# Substitutions in a minibinder directed at F420-0:gamma-glutamyl ligase

A lone arginine stands out in an otherwise largely nonpolar site on F420-0:gamma-glutamyl ligase from Oscillospiraceae. It lies on a β-strand flanked by helices, and a 67-residue minibinder is modelled against this surface. All structures and outcomes described here are computed predictions, and none is an experimental measurement.

Target sequence: MGEVAPGDDLAEHIWKAMEASGVTPEQGDLLVVAHKVVSKAEGRVVNMAEVQAGPEAVRLAEETSHTPQLTQLILDESREVYPYHDRGILMSRHRLGWTCANAAIDHSNAPQGQAILLPLDPDESARRLRAALEERTGVSMPVLISDTHGRPLREGIIGIAVGCCGLEAVKNYVGRTDRFGQRLNVSREAVADELCSAASLCMGQADESVPAVLIRGYAYTPAETGTAPLKRKPERELFHPACDKREGGEQL

Starting binder sequence: GEEEIMEFIQDVAEELEAEGYEVSIAIIYFFNFNEDPENPKRKRLIVYIDKKTGELLRAIYIEQPLN

The predicted pose of the binder on its target:
Amino acid sequence: MGEVAPGDDLAEHIWKAMEASGVTPEQGDLLVVAHKVVSKAEGRVVNMAEVQAGPEAVRLAEETSHTPQLTQLILDESREVYPYHDRGILMSRHRLGWTCANAAIDHSNAPQGQAILLPLDPDESARRLRAALEERTGVSMPVLISDTHGRPLREGIIGIAVGCCGLEAVKNYVGRTDRFGQRLNVSREAVADELCSAASLCMGQADESVPAVLIRGYAYTPAETGTAPLKRKPERELFHPACDKREGGEQL
Amino acid sequence: GEEEIMEFIQDVAEELEAEGYEVSIAIIYFFNFNEDPENPKRKRLIVYIDKKTGELLRAIYIEQPLN
């Protein structure tokens, strides 16, 4: 059984996989790790039968295709559930600070009757993994923890960074010129999400999921800000009830 | 072998540079926890990027037995 169990040394799993694939880390490399293996190692797998659904979960479950138990997990993982939902999707602001569907809970790729939650503090998870891998390899690599998310205005799921250590997650292009010589007014590139999307193409290919990839040759900017720059305040999220139309035009 | 793969990677970059691009190369190495130790493979996605714009120019998958 190649699955990661609670309490496993994830850095050891990753190091051995790199060795078996003939990959030796070098300065400038970065690592993308699927959140599911991090969540499993950190004991973030929940037995649905043990979840006690309260009255709010029961009420919301009647309006969606979710069970009361799944609805309760979504509520537990959310700072705020939005007043709208569709087709078995409960939109909420995750306790980690961004809007997503069903609090990013995955029960379709989990053992029967179980659900996988995001790590409690994915930036801290990334930092610990980076330090543990540095002890083994002598190389301090940035670490991104990825999950696949849907997007409200486009079809399909893509990889995004739910955790980040060691690189600047958002690159600011304000004050630069485009390839036609024009100055950019506002342009901020979600580099961490783009790297996770690239890794996602590689991670979800086969029966045997690829839990991690190493990226070499991408010129990132070192930083210790984690995922915070990727998170919008509620009043700047286009579909958040508190979003002010006057602010949205410049702040989006 | 490895030398031939690296020459190929560089040849593609030179081709793109001859077309007028300033090229960055990123290599994505794949690994999983259940890799067969008797048939080790090095798996790579080679990504060619326009250094000025960040535009994806080309992506090439290469799989190499390691013996």

At the start, the binder's first strand pairs with the target strand through backbone hydrogen bonds from binder Ile27 and Tyr29 to target Arg216 and Leu214. The following loop lays binder Phe31 and Phe33 against the target helix bearing Ile14 and Ala17. Each design is made from, and compared with, the best one so far, termed the incumbent.

## 1. I27E/P40R

Introduced into the starting binder, I27E/P40R produces no net change in predicted binding. On the first strand, Glu27 loses the backbone hydrogen bond that isoleucine makes with target Arg216, and binder Tyr29 also loses its bond to that arginine. Loop residue Arg40 bonds to the backbone of target Ala20, which proline only grazes. These changes may offset one another, and the starting binder remains the incumbent.

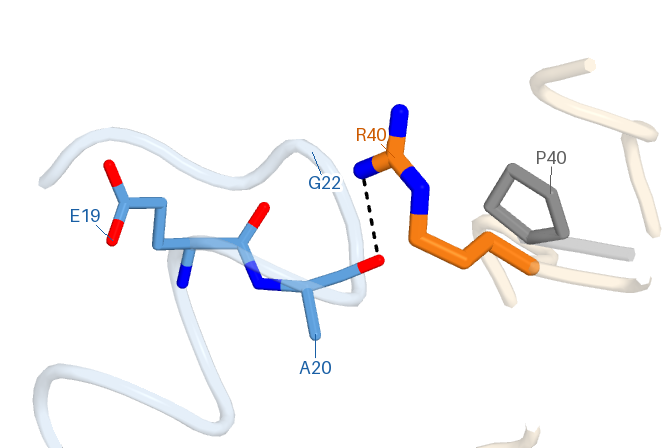
P40R beside target Glu19, Ala20 and Gly22, with the old side chain in gray, the new one in orange and target residues in blue. In every panel, a dashed line is a polar contact in that particular model; the text counts only contacts that most of the models share.

## 2. I25E/L45P

With I25E/L45P, the modelled association with the target seems to deteriorate sharply. In the incumbent, Ile25 brushes target Arg216 and Gly217, while Leu45 on the second strand rests against target Cys202. The variant cannot be placed reliably. Proline removes a backbone hydrogen-bond donor and may disrupt the binder's sheet, but its effect is not separable from that of the new charge.

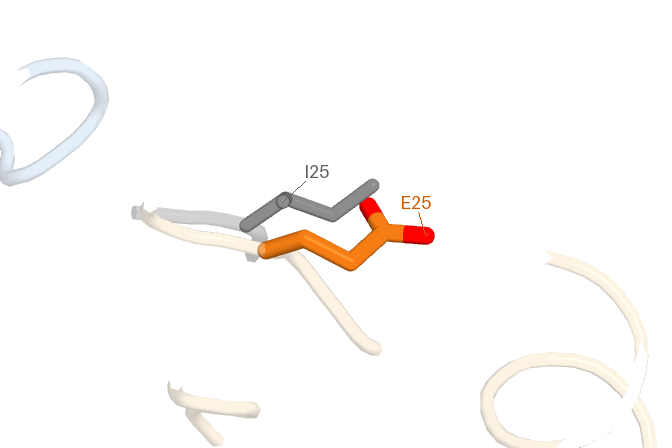
I25E, with no target residue near enough to be drawn.

## 3. F31L

With F31L, the binder is expected to bind much more tightly. Just past the first strand, Phe31 contacts target Ile14, Ala17, Met18 and Ala212 through Leu214. Leucine keeps only Met18, Ala212 and Val213, but adds a backbone hydrogen bond with Ala212, and neighboring binder Phe30 now engages target Ser21 and Val210. A smaller hydrophobic side chain plausibly settles more comfortably between helix and strand. This design becomes the incumbent.

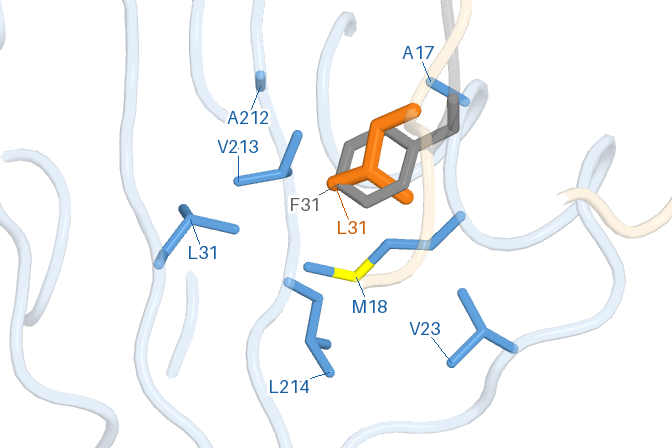
F31L among target residues including Met18, Ala212, Val213 and Leu214.

## 4. A26I/K43E

Introduced into the incumbent, A26I/K43E produces a gain in predicted binding. On the first strand, Ala26 scarcely reaches the target, whereas isoleucine lies against the target's Tyr218. Position 43, on the second strand, has no persistent target contact as either lysine or glutamate. The added nonpolar packing is the likelier cause, although neither substitution is tested alone. Both are carried forward.

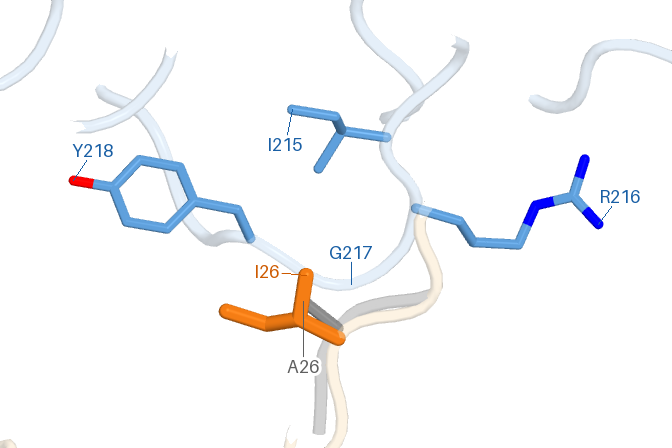
A26I beside target Ile215, Arg216, Gly217 and Tyr218.

## 5. E35P/V47L

With E35P/V47L, the computed association seems to improve. Loop residue 35 touches target Ala20 before and after, and second-strand residue 47 makes no lasting target contact, so their own contacts do not explain the gain. Elsewhere, binder Ile28 reaches target Ala198, and Phe30 recovers a backbone hydrogen bond to target Ser21 lost in design 4. A stiffer loop or better internal packing may contribute. Both substitutions join the incumbent.

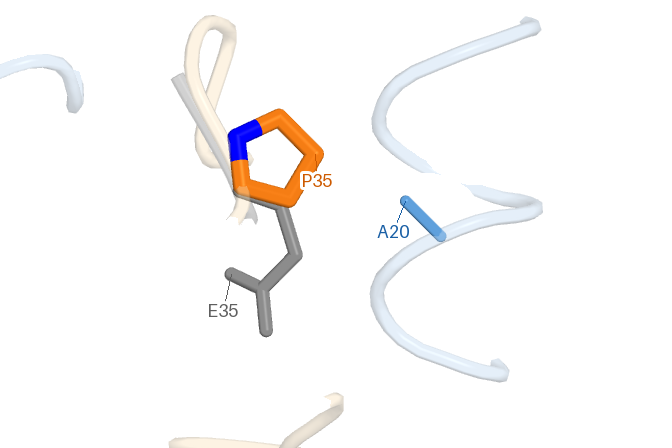
E35P next to target Ala20.

## 6. Y29H/L31A

With Y29H/L31A, the binder is expected to bind far less tightly. His29 preserves strand pairing and packing with target Val23 and Leu214, but lacks tyrosine's contacts with Arg216. Ala31 keeps the backbone bond to target Ala212 and touches Ala17, while giving up Met18 and Val213. Backbone pairing apparently cannot make up for smaller side chains here, and the incumbent stands.

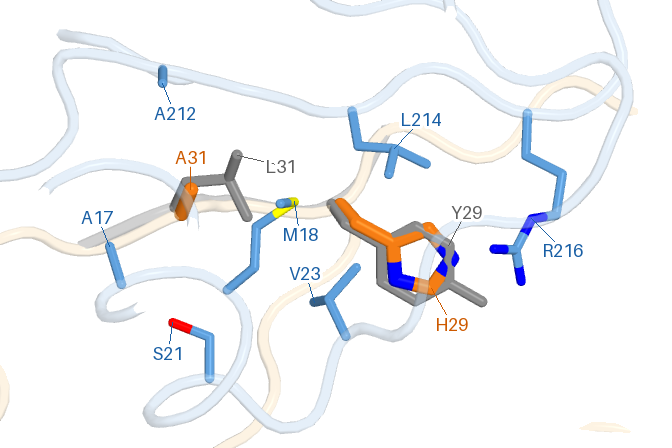
Y29H and L31A with target residues including Met18, Val23, Ala212, Leu214 and Arg216.

## 7. Y29Q/L66N

Introduced into the incumbent, Y29Q/L66N produces a large loss in predicted binding. Gln29 still pairs with the backbone of target Leu214, but its side chain lies against Ser21 and Val23, leaving Leu214 and Arg216. Near the binder's C-terminus, Asn66 exchanges leucine's packing against target Ser21 for a hydrogen bond to the Ala20 backbone. Both substitutions remove hydrophobic surface, and either may contribute to the loss.

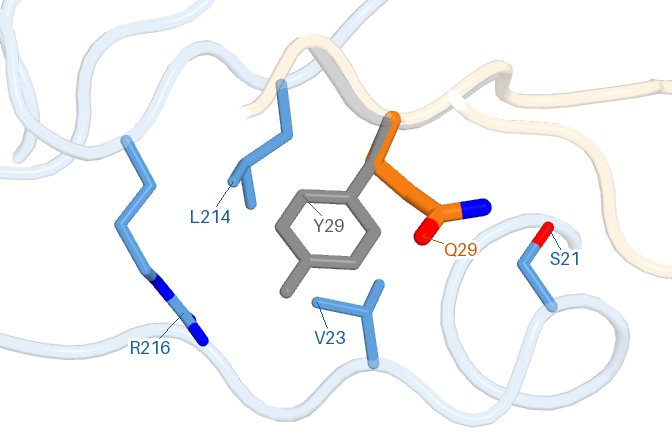
Y29Q with target Ser21, Val23, Leu214 and Arg216.

## 8. L31F/N34S

With L31F/N34S, the modelled association seems to deteriorate. The restored Phe31 retains the backbone bond with target Ala212 and spreads onto further target residues, including Ala17, Val23 and Leu214. Meanwhile, binder Tyr29 loses its bond to target Arg216, and Asn32 leaves target Val210. Loop position 34 only skims the target in either form. Together with design 3, this suggests that the ring gains contacts at the expense of overall fit.

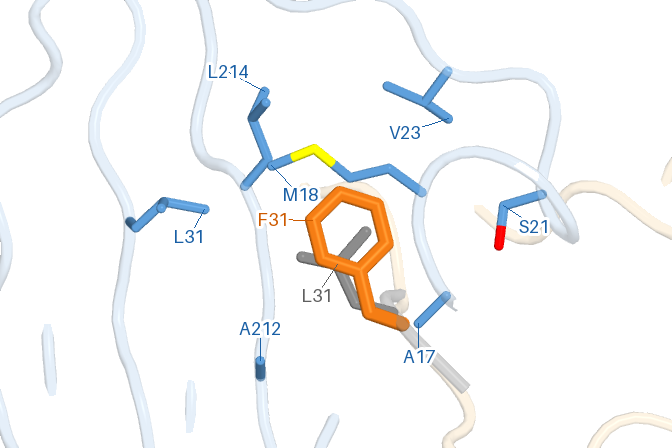
L31F among target residues including Ala17, Met18, Val23 and the target's own Leu31.

## 9. I25F/I26Y

With I25F/I26Y, the binder is expected to bind about as tightly. Phe25, like isoleucine, stays at the margin of the interface. Tyr26 keeps the contact with target Tyr218 and extends to Ile215 and Gly217, while binder Tyr29 loses its hydrogen bond to target Arg216. This end of the strand appears to accommodate aromatic bulk without net benefit, and the incumbent is retained.

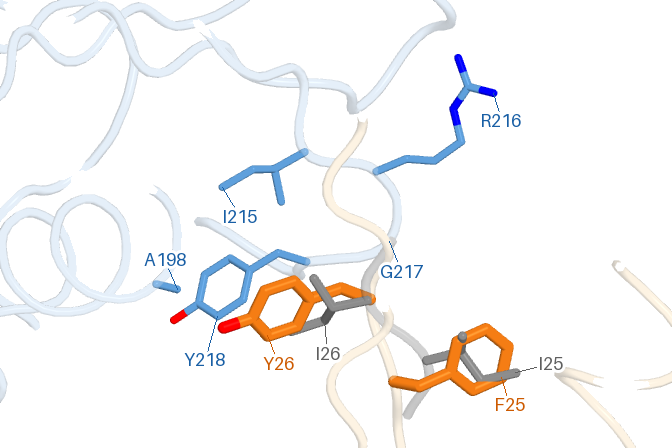
I25F and I26Y near target Ala198 and Ile215 through Tyr218.

## 10. Y29I/L31M

Introduced into the incumbent, Y29I/L31M produces a large loss in computed binding. Ile29 holds on to target Val23 and Leu214 but not Arg216. Met31 keeps leucine's contacts and adds the target's Leu31 and Leu214, while binder Pro35 and Arg42 let go of target Ala20 and Gly22, respectively. As in designs 6 and 7, removal of the tyrosine is a likely cause, though never an isolated one.

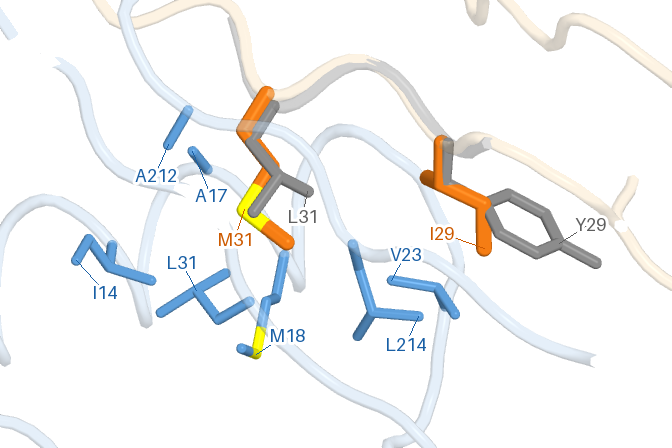
Y29I and L31M with target residues including Met18, Val23, Ala212 and Leu214.

## 11. I5V/E43R

With I5V/E43R, the predicted association seems to hold. Position 5, in the binder's helix, has no stable target contact in either form, and Arg43 only just reaches target Val210. Binder Asn32 trades its packing against target Ser209 and Val210 for a backbone bond to Ser21, while binder Arg42 loses its own bond there. Reversing the charge at position 43 appears to matter little, and neither substitution is kept.

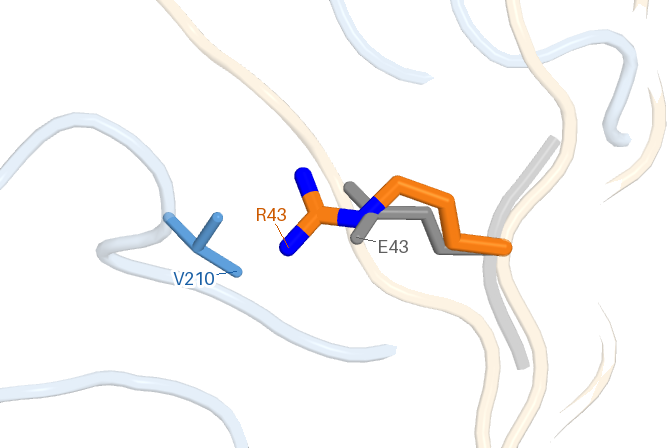
E43R near target Val210.

## 12. N32S

With N32S, the binder is expected to bind about as tightly as before. In the loop, Asn32 leans on target Ser209 and Val210, whereas serine hydrogen-bonds to the Ser209 backbone. Binder Phe33 additionally reaches target Val37. A small polar side chain seems to serve in either arrangement, and the incumbent keeps asparagine.

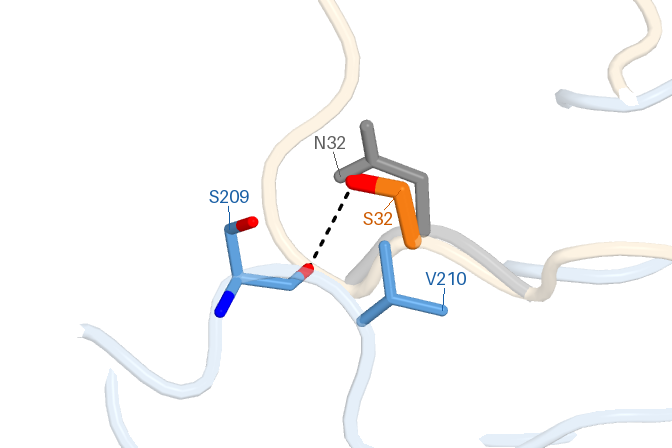
N32S beside target Ser209 and Val210.

## 13. R42P

Introduced into the incumbent, R42P produces a loss in predicted binding. From the second strand, Arg42 hydrogen-bonds to the backbone of target Ser21 and Gly22, where a helix ends and exposed carbonyls would suit a positively charged donor. Proline merely touches Ser21, and binder Ile28 and Asn32 also lose packing. A new bond from binder Arg44 to target Ser21 does not appear to compensate. The cost may reflect the missing arginine, a distorted strand or both.

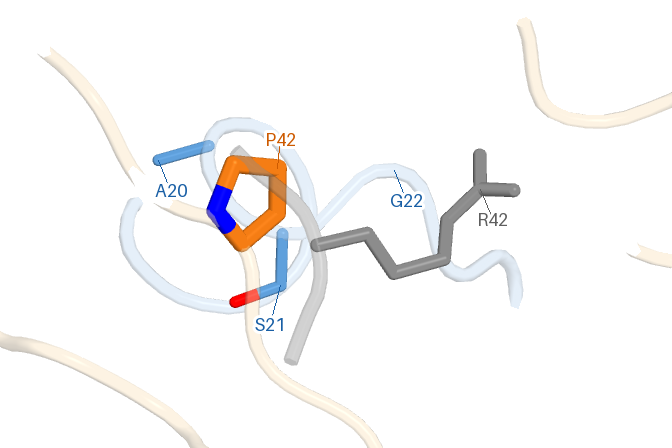
R42P beside target Ala20, Ser21 and Gly22.

## 14. L31Y/F33I

With L31Y/F33I, the modelled association seems to deteriorate severely. Tyr31 takes up the contacts with target Val23, Leu214 and Arg216 that Tyr29 makes in the incumbent, and Ile33 moves into Leu31's former place by target Met18 and Ala212. The binder thus appears to slip by two residues. Position 33 consequently leaves the pocket formed by target Val4, Leu10, His13, Ile14, Ala17 and Pro211, keeping only Ala17, which may account for much of the loss.

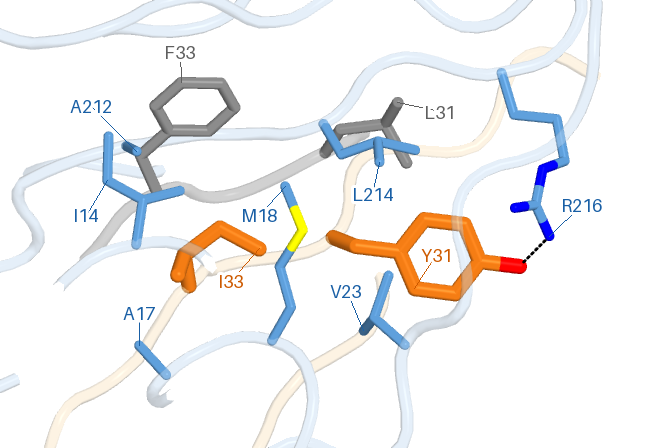
L31Y and F33I, with the old binder laid onto the new pose, near target residues including Met18, Val23, Ala212 and Arg216.

## 15. I28W

With I28W, the binder is expected to bind less tightly. From the first strand, Ile28 fits against target Ala198 and Cys202 on a helix and Val213 and Ile215 on the strand. Tryptophan keeps these partners and adds target Ala199, but binder Leu45 loses contact with Cys202. The bulky indole probably crowds a space that isoleucine already fills well.

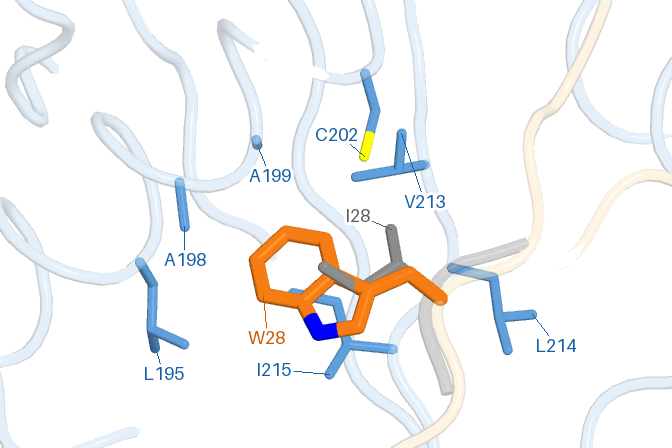
I28W among target residues including Ala198, Ala199, Cys202, Val213 and Ile215.

## 16. F30P

Introduced into the incumbent, F30P produces no net change in computed binding. At the end of the first strand, proline retains phenylalanine's packing against target Cys202 and Val210 but not its backbone bond to Ser21. Binder Leu31 gains target Val23, while Asn32 and Arg42 shed contacts. Neither the aromatic ring nor that bond seems essential, and the incumbent is unchanged.

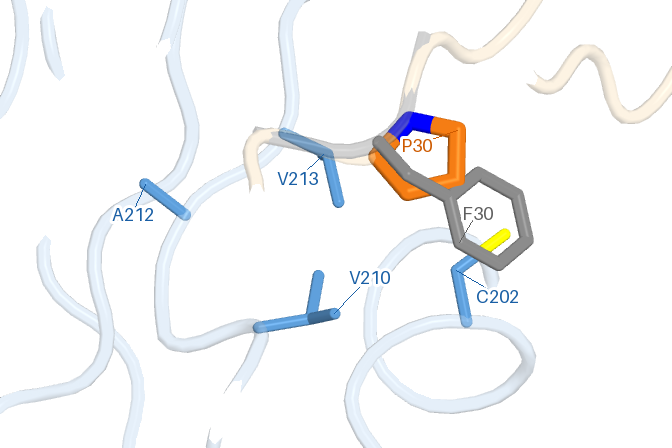
F30P with target Cys202, Val210, Ala212 and Val213.

## 17. L31Q/F33P

With L31Q/F33P, the predicted association seems to deteriorate greatly. No dependable binding arrangement emerges, so only the old contacts can guide interpretation. Glutamine would put a polar amide where binder Leu31 meets target Met18, Ala212 and Val213. Proline removes the pocket-filling ring of Phe33 and could disturb its backbone bonds with target Gly2 and Ser209. Either change could undermine the loop's hold.

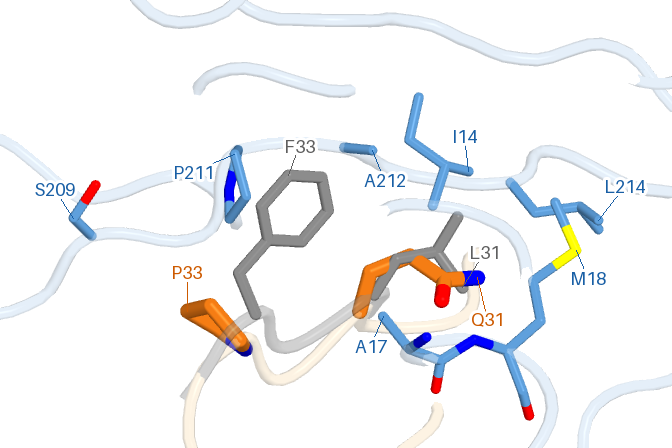
L31Q and F33P with target residues including Ile14, Met18, Ser209, Pro211 and Ala212.

## 18. I27D/F33I

With I27D/F33I, the binder is expected to bind less tightly. Asp27 preserves the backbone pairing with target Arg216. Ile33 keeps the bond to target Ser209 and packing with Pro211, but loses Gly2, Val4 and the helical wall of the pocket. Since position 27 also accepts an acidic residue in design 1, the underfilled pocket is the more probable cause. Neither substitution is kept.

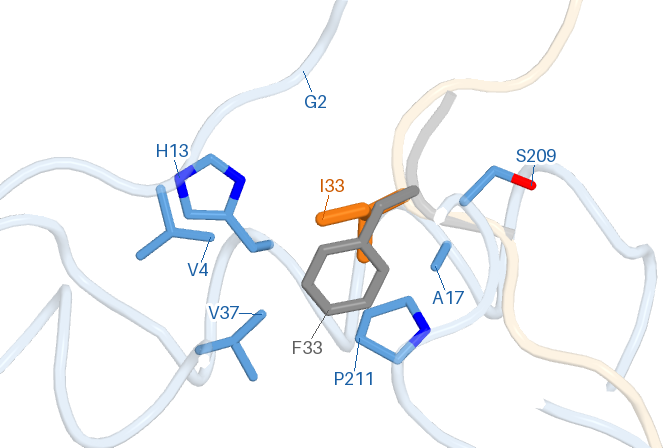
F33I with target residues including Gly2, Val4, His13, Ser209 and Pro211.

## The best design and what the predictions favor

Design 5 is the best overall. It carries A26I/F31L/E35P/K43E/V47L and is predicted to bind far more tightly than the starting binder.

Final binder sequence: GEEEIMEFIQDVAEELEAEGYEVSIIIIYFLNFNPDPENPKRERLILYIDKKTGELLRAIYIEQPLN

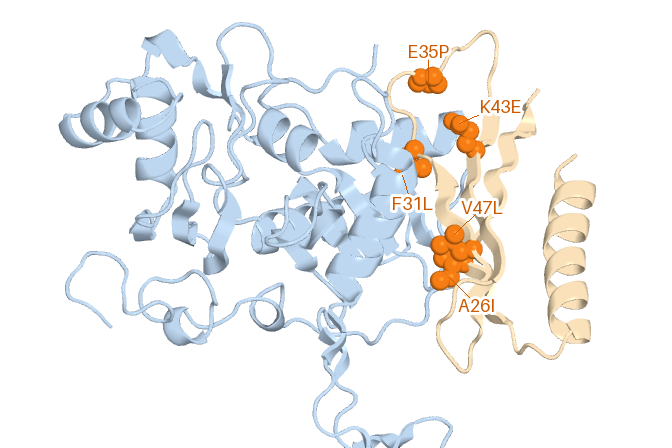
The whole final complex, with the target in pale blue, the binder in pale orange and side chains that differ from the start as orange spheres.

The predictions favor a binder whose backbone at positions 27, 29 and 31 pairs with target Arg216, Leu214 and Ala212, with hydrophobic side chains sized to the spaces on either side. Isoleucine suits position 28, by target Cys202 and Ile215, and leucine suits position 31, by target Met18. Paired substitutions point to tyrosine at 29, spanning target Val23, Leu214 and Arg216, and to phenylalanine at 33, filling the pocket by target Leu10 and Ile14. The tyrosine's packing may matter more than its bond to Arg216, which designs 1 and 9 lose without net cost. At the edges, the models favor arginine over proline at 42 and, less certainly, a substantial hydrophobic residue at 26 against target Tyr218.

Binder positions 27, 30, 32 and 43 appear tolerant of the substitutions tried. The predictions argue against excess bulk at 28 or 31 and, on the evidence of paired changes, against a very small or polar residue at 31 and the replacement of Tyr29 or Phe33. Proline is accommodated at 30 and 35, but accompanies weaker predicted binding at 33, 42 and 45.